Editing a minibinder against a bacterial putative ATP-dependent zinc protease domain-containing protein

The binder covers a surface made mostly of loops, beside a short stretch of strand, on a bacterial putative ATP-dependent zinc protease domain-containing protein. All structures and binding outcomes here are computed, not measured.

Target sequence: MTPRRRQTPLVVGWREWVMLDGLDCDVPIKAKVDTGASTSALHAPGMKRFERDGQEWASFWLRPRQRTTLDSRRIEVPVIGQRRVRSSNGRSELRPVIKSTITVGDRKWAIELTLTRRDKMQFRMLLGRKALRGQTIVDVSCSHAAGLPYVIGPEPPPNADTPETL

Starting binder, 66 residues: MDPNEPFNSDGLPEDDTLAVFIGLQAVQREYERQGLPFTREVANAFQRSFGALVREVRKALERLLQ

In silico complex, binder last:
Amino acid sequence: MTPRRRQTPLVVGWREWVMLDGLDCDVPIKAKVDTGASTSALHAPGMKRFERDGQEWASFWLRPRQRTTLDSRRIEVPVIGQRRVRSSNGRSELRPVIKSTITVGDRKWAIELTLTRRDKMQFRMLLGRKALRGQTIVDVSCSHAAGLPYVIGPEPPPNADTPETL
Amino acid sequence: MDPNEPFNSDGLPEDDTLAVFIGLQAVQREYERQGLPFTREVANAFQRSFGALVREVRKALERLLQ
């Protein structure tokens, strides 16, 4: 039997910078940690759904800046499902779900994102419990605790003269 | 100072934080291209130092524009 995962959880604050590596965007987006939600959400204005080679797709504007349309870009991604969500007016709606790898600090993992339209949202991205579970511990007393997203490169060998331990 | 403590961008304007990100991404990409180590400690040191520089540039600009 495989033992339990031993990876140290990433400490995140109530908001973090997130790279959406699975989308064609090279600018991080500010995300609110939302432990009240099971699934993550991404603001997807101008969304259109279409079929390509028997697969459903969605296109939408990805807007990483909170207060401007600077760095906005048109994204096309496969739709992997639908999820019923409660909108701000209390109505239940069916929303498309996509998958993306994300980076927070130096930690990278895959999450599901429900695409929604919230023109007045303070945060264009929310991280829900499914994205946080098993990867993070939330410190509600701070923000941006994980720093800016980056990829750890290879480290030099710890000691070239020391035999490798198995 | 803990070299493994992540950089915190609180107090930086969003545009300045994105400037730090652009610099971080450029350095990380160049290290990767050259096969140089880009560790957590290096990434944190860059973010701290460049963040401090960006803060000082912002202060100087604001004084000039008054």

The target's strand presents Arg15, Trp17 and Met19, and its loops supply Pro28, Arg65, Asp106 and a long segment running onward from Ser143. The binder meets them with an N-terminal loop, two helices and a connecting loop. Each step edits the reference, the best binder so far.

Step 1 puts lysine in place of Asn8 and isoleucine in place of Leu24, and is predicted to impair binding greatly. Loop residue Asn8 hydrogen-bonds to the backbone of target Ser143, whereas lysine finds no lasting partner. In the first helix, isoleucine only grazes target Tyr150, where leucine rests. The loop also loses bonds to target Gly147 and Arg15. Either edit could be responsible.

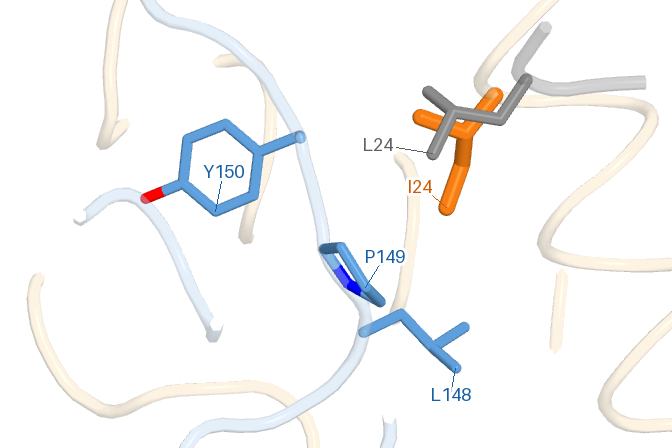
Isoleucine (orange) in place of Leu24 (gray), with target Leu148, Pro149 and Tyr150 in blue. Dashes in these pictures mark polar contacts in a single prediction; the text goes by what most predictions agree on, which may be fewer bonds.

Step 2, with arginine in place of Glu5 and valine in place of Thr17, is predicted to improve binding. Loop position 5 has no stable contact either way. Valine, in the first helix, keeps threonine's contacts with target Trp17 and Leu148, and trading a hydroxyl for a methyl may suit these nonpolar neighbours, though its effect is not isolated. Both edits enter the reference.

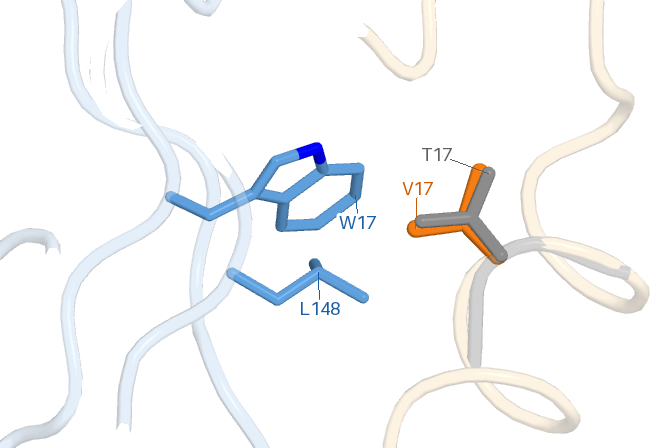
Valine in place of Thr17, with target Trp17 and Leu148.

Step 3 tries histidine in place of Ser9 and leucine in place of Asp10, a pair predicted to impair binding severely. Histidine keeps the hydrogen bond to target Trp17 and adds packing, but leucine cannot reproduce aspartate's salt bridge to target Arg15 or hydrogen bond to Ser143. Binder Phe7 and Asn8 lose their holds too, suggesting a disturbed loop.

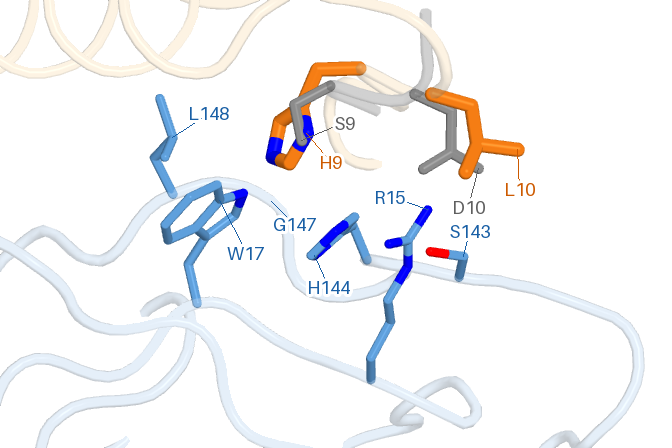
Histidine in place of Ser9 and leucine in place of Asp10, with target Arg15, Trp17 and Ser143.

In step 4, serine in place of Phe7 and tyrosine in place of Gln28 are predicted to impair binding greatly. In the reference, Phe7 lies against target Leu148 and bonds backbone to backbone with Gly147, while first-helix Gln28 hydrogen-bonds to the backbone of target Val151. The variant cannot be placed reliably, so its contacts are unknown.

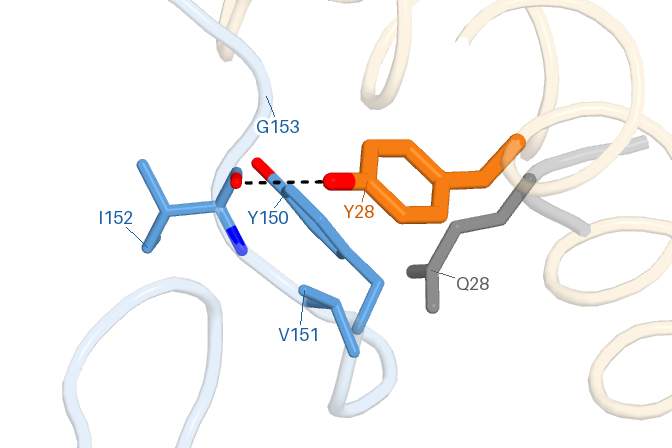
Tyrosine in place of Gln28, with target Tyr150 through Gly153.

Step 5 combines valine in place of Leu18 with phenylalanine in place of Gly35, and is predicted to impair binding sharply. No dependable arrangement emerges. Valine may fall short of target Pro28 and Arg65, which leucine reaches from the first helix, or the connecting loop may need the flexibility of glycine, which itself has no stable contact.

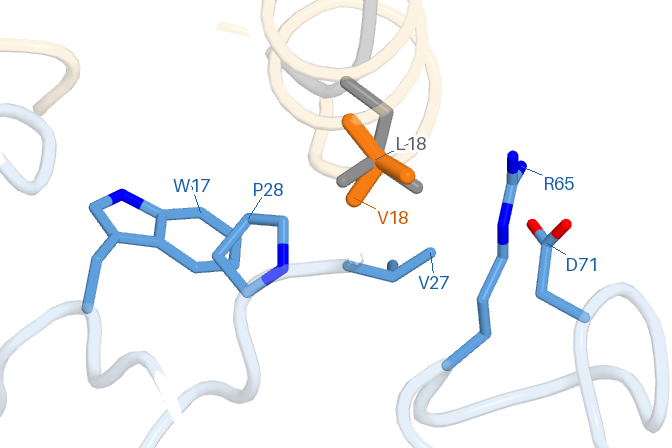
Valine in place of Leu18, with target Trp17, Pro28 and Arg65.

Step 6 pairs phenylalanine in place of Gly35 with isoleucine in place of Arg40, and is predicted to impair binding greatly. Placement is again uncertain. Isoleucine cannot form the second helix's salt bridge to target Asp106, but the edit shared with step 5 could also explain both results.

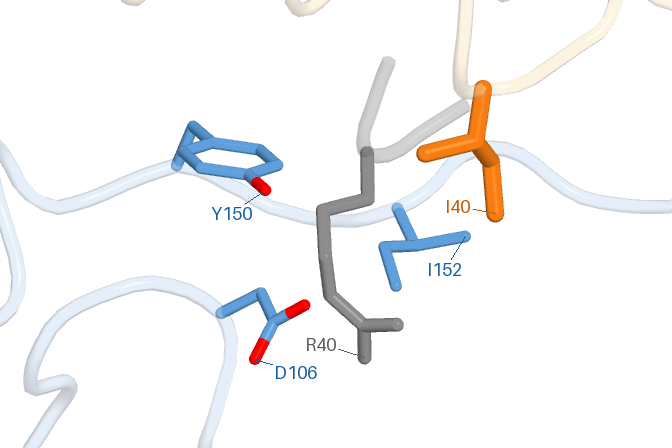
Isoleucine in place of Arg40, laid onto the reference pose, with target Asp106, Tyr150 and Ile152.

Step 7, with asparagine in place of Ser9 and glutamine in place of Glu14, is predicted to impair binding severely. Both keep their contacts with target Trp17, yet binder Phe7 and Asn8 lose theirs with target Gly147, Leu148 and Ser143. As in step 3, a larger residue at position 9 may unseat its neighbours.

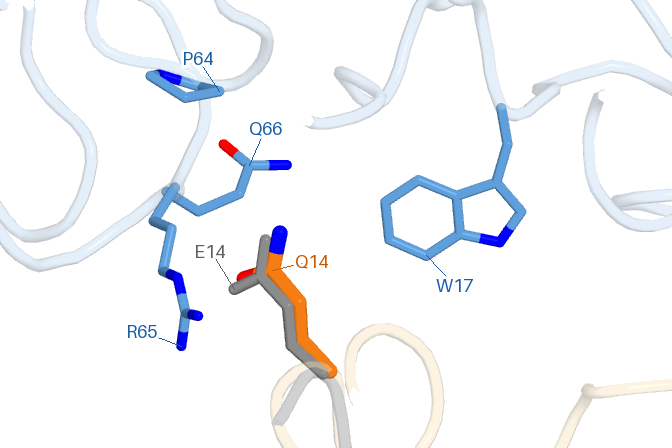
Glutamine in place of Glu14, with target Trp17, Arg65 and Gln66.

In step 8, alanine in place of Asp16 and valine in place of Ala19 are predicted to improve binding. Neither first-helix position engages the target, before or after. Binder Leu24 gains contact with target Leu148, while binder Asp15 loses its salt bridge to target Arg65. Alanine favors helices more than aspartate does, so the benefit may be indirect. Both edits are carried forward.

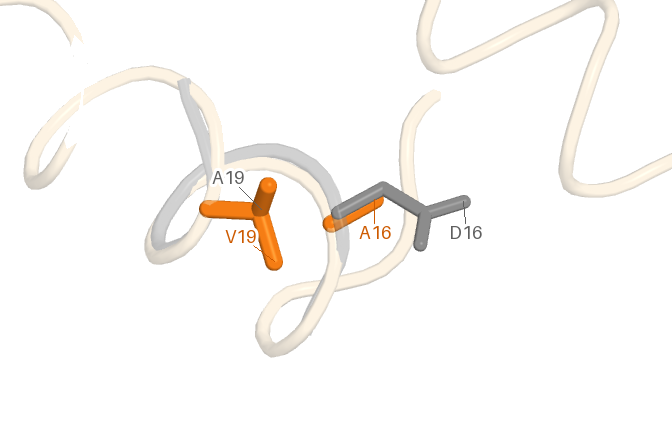
Alanine in place of Asp16 and valine in place of Ala19, with no target residue close enough to draw.

Step 9 puts lysine in place of Leu53 and glutamate in place of Leu64, leaving predicted binding about the same. These second-helix positions have no lasting target contact, whether nonpolar or charged. The reference stands.

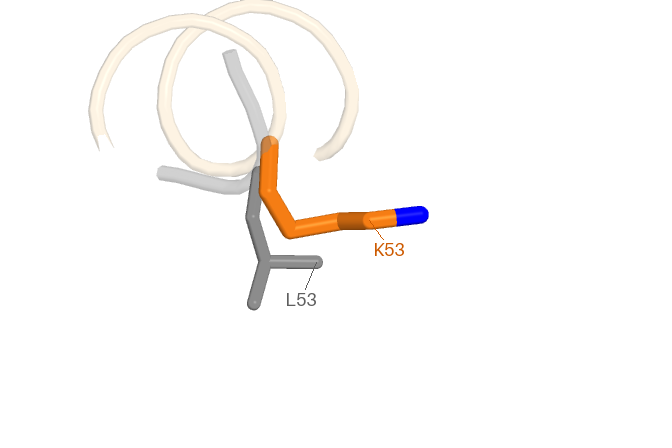
Lysine in place of Leu53, with no target residue in range.

Step 10 tries glutamate in place of Phe7 and methionine in place of Phe21, and is predicted to impair binding greatly. In the first helix, methionine retains the ring's contacts with target Met19, Pro28, Leu148 and Pro149. Glutamate gives up target Leu148, as does binder Val17, and binder Asn8 loses its bonds to the target backbone. Together with step 4, this suggests that position 7 needs nonpolar bulk.

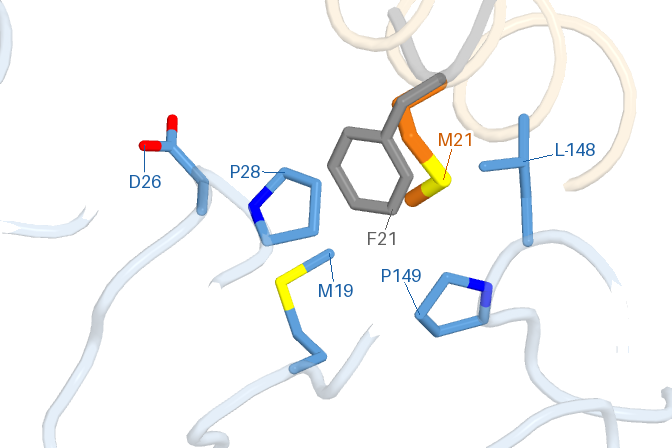
Methionine in place of Phe21, with target Met19, Pro28, Leu148 and Pro149.

In step 11, alanine in place of Glu56 and aspartate in place of Glu62 make little predicted difference. Neither the old nor the new side chains engage the target from this part of the second helix, and the edits are dropped.

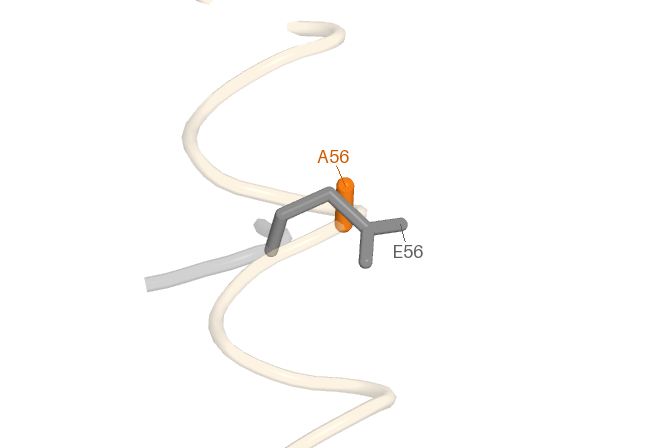
Alanine in place of Glu56, with no target residue nearby.

Step 12, with threonine in place of Pro13 and phenylalanine in place of Ile22, is predicted to leave binding essentially unchanged. Loop position 13 stays free, while the new first-helix ring reaches target Val27. Binder Glu14 gains packing with target Gln66, and binder Asp15 regains its salt bridge. The added contacts bring no clear benefit, and the reference stays.

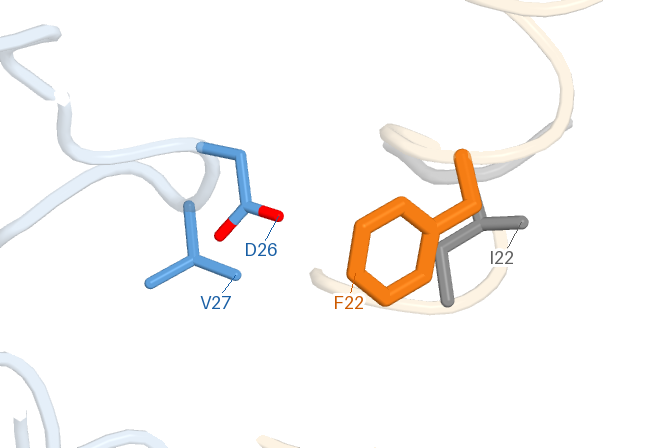
Phenylalanine in place of Ile22, with target Asp26 and Val27.

Step 13 puts valine in place of Glu14 and leucine in place of Arg40, and is predicted to impair binding severely. In this reference, Glu14 starts the first helix against target Arg65 and hydrogen-bonds to the Gln66 backbone; valine merely brushes target Trp17. Leucine forfeits the salt bridge to target Asp106, and binder Asn8 loses its bonds. Either site may need its polar side chain.

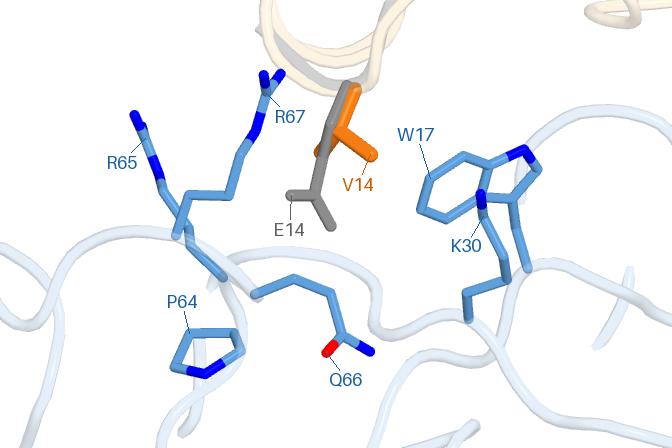
Valine in place of Glu14, with target Trp17, Arg65 and Gln66.

Step 14 tries lysine in place of Gln25 and alanine in place of Val27, and predicted binding holds about level. Neither original first-helix residue has a stable target contact; lysine only skims target Asp26, and alanine stays clear. Neither edit is kept.

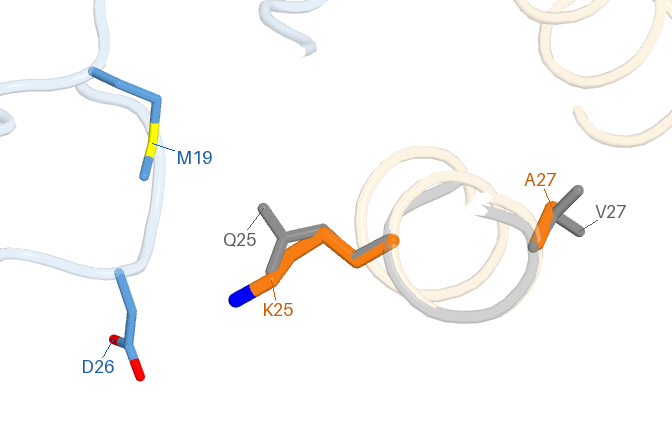
Lysine in place of Gln25 and alanine in place of Val27, with target Met19 and Asp26.

In step 15, isoleucine in place of Val19 and glutamate in place of Leu65 are predicted to be roughly neutral. The positions, one on each helix, remain outside the interface, and the reference is retained.

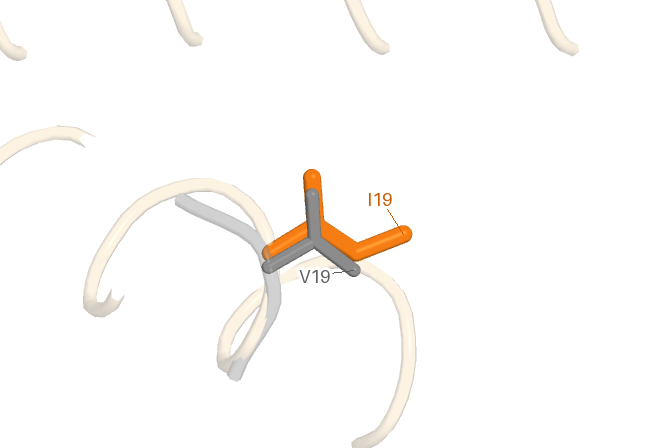
Isoleucine in place of Val19, with no target residue near enough to show.

Step 16, with alanine in place of Val17 and glutamate in place of Ala43, is predicted to impair binding greatly. Alanine keeps target Trp17 but loses Leu148. From the second helix, glutamate keeps target Tyr150 and adds hydrogen bonds to the Val151 and Ile152 backbone. However, the binder shifts, its Asn8 loses its bonds and its Phe21 leaves target Leu148. The new bonds apparently cannot repay the lost fit.

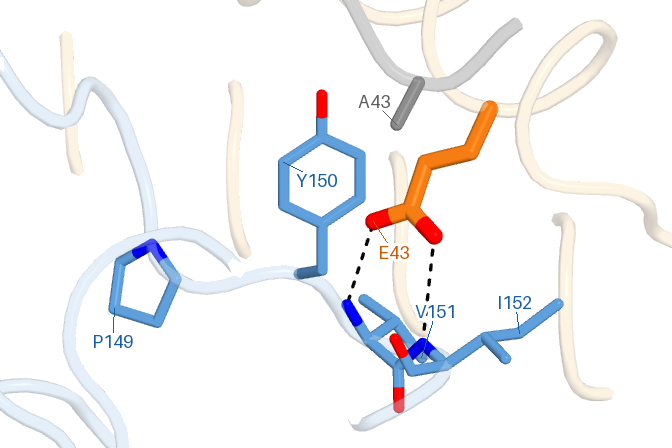
Glutamate in place of Ala43, with target Pro149 through Ile152.

Step 17 puts threonine in place of both Asp10 and Gln47, with little change in predicted binding. Thr10 lacks the salt bridge to target Arg15 but hydrogen-bonds to the side chain and backbone of target Ser143, which may compensate. On the second helix, Thr47 only grazes target Leu148, losing glutamine's bond to its backbone. The edits are not adopted.

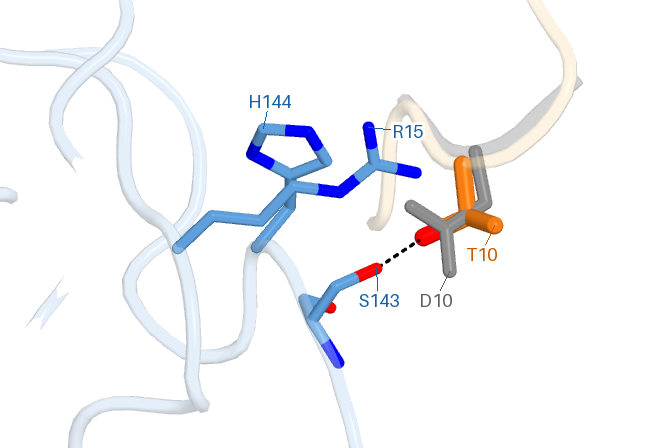
Threonine in place of Asp10, with target Arg15, Ser143 and His144.

In step 18, histidine in place of Asn8 and phenylalanine in place of Leu36 are predicted to impair binding sharply. Histidine loses asparagine's hydrogen bonds to the backbone of target Ser143 and His144. The connecting-loop edit costs only a faint contact with target Pro154, so the missing amide seems the likelier cause, consistent with step 1.

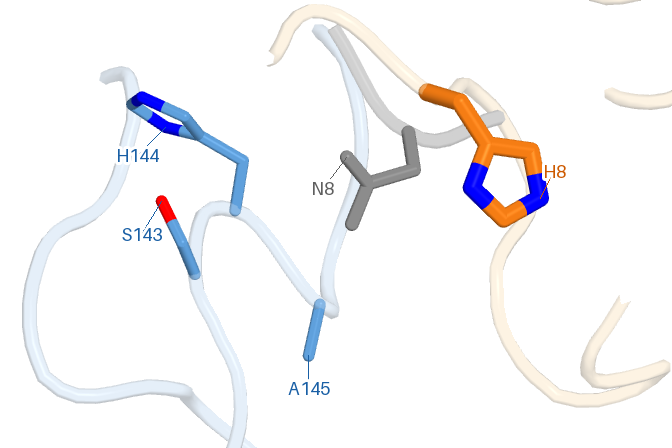
Histidine in place of Asn8, with target Ser143, His144 and Ala145.

Step 19 tries serine in place of Asp10 and valine in place of Phe21, and is predicted to impair binding. Serine bonds to target Ser143 much as the tolerated threonine does. Valine keeps target Pro28 and Leu148 but no longer reaches Met19 or Pro149, so lost bulk at position 21 is the more plausible cause.

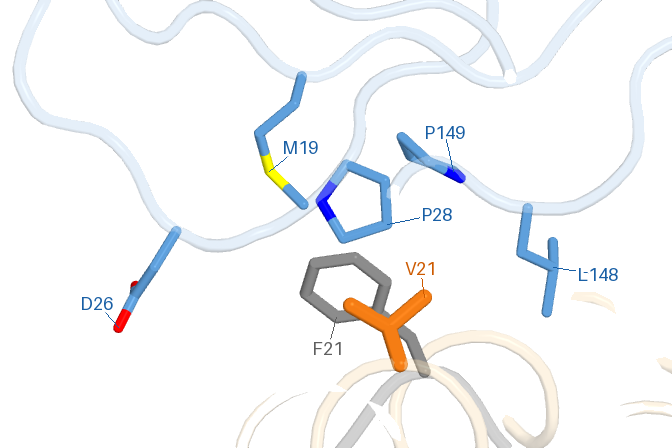
Valine in place of Phe21, with target Met19, Pro28, Leu148 and Pro149.

The best design overall comes from step 8 and carries Arg5, Ala16, Val17 and Val19. Its interface is confidently modelled, and it is predicted to bind better than the start.

Final sequence: MDPNRPFNSDGLPEDAVLVVFIGLQAVQREYERQGLPFTREVANAFQRSFGALVREVRKALERLLQ

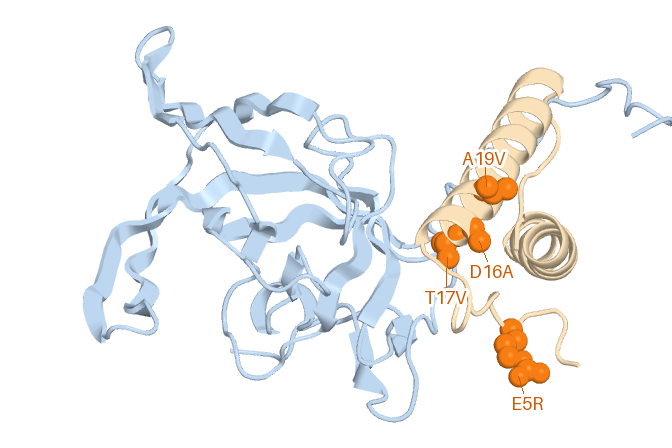
The final complex, with the target pale blue, the binder pale orange and side chains that differ from the start as orange spheres.

The predictions favor a binder whose N-terminal loop stays seated along target Ser143 to Leu148: a large nonpolar residue at 7, asparagine at 8, a small serine at 9 and a short hydrogen-bonding residue at 10, where charge appears optional. They also favor nonpolar cover for target Trp17, Met19, Pro28, Leu148 and Tyr150, supplied by binder Val17, Val20, a bulky Phe21, Leu24, Phe38 and a small Ala43. Around that patch, the favored design keeps Glu14 and Leu18 against target Arg65, Gln28 bonded to target Val151, and Arg40 paired with target Asp106.

Because the edits come in pairs, each positional preference is an inference. The predictions argue against enlarging binder positions 9, 35 or 43, shrinking its central nonpolar residues, or making 14 and 40 nonpolar. They tolerate changes toward the end of the second helix, but disfavor new contacts that come at the expense of Asn8's hold on the target backbone.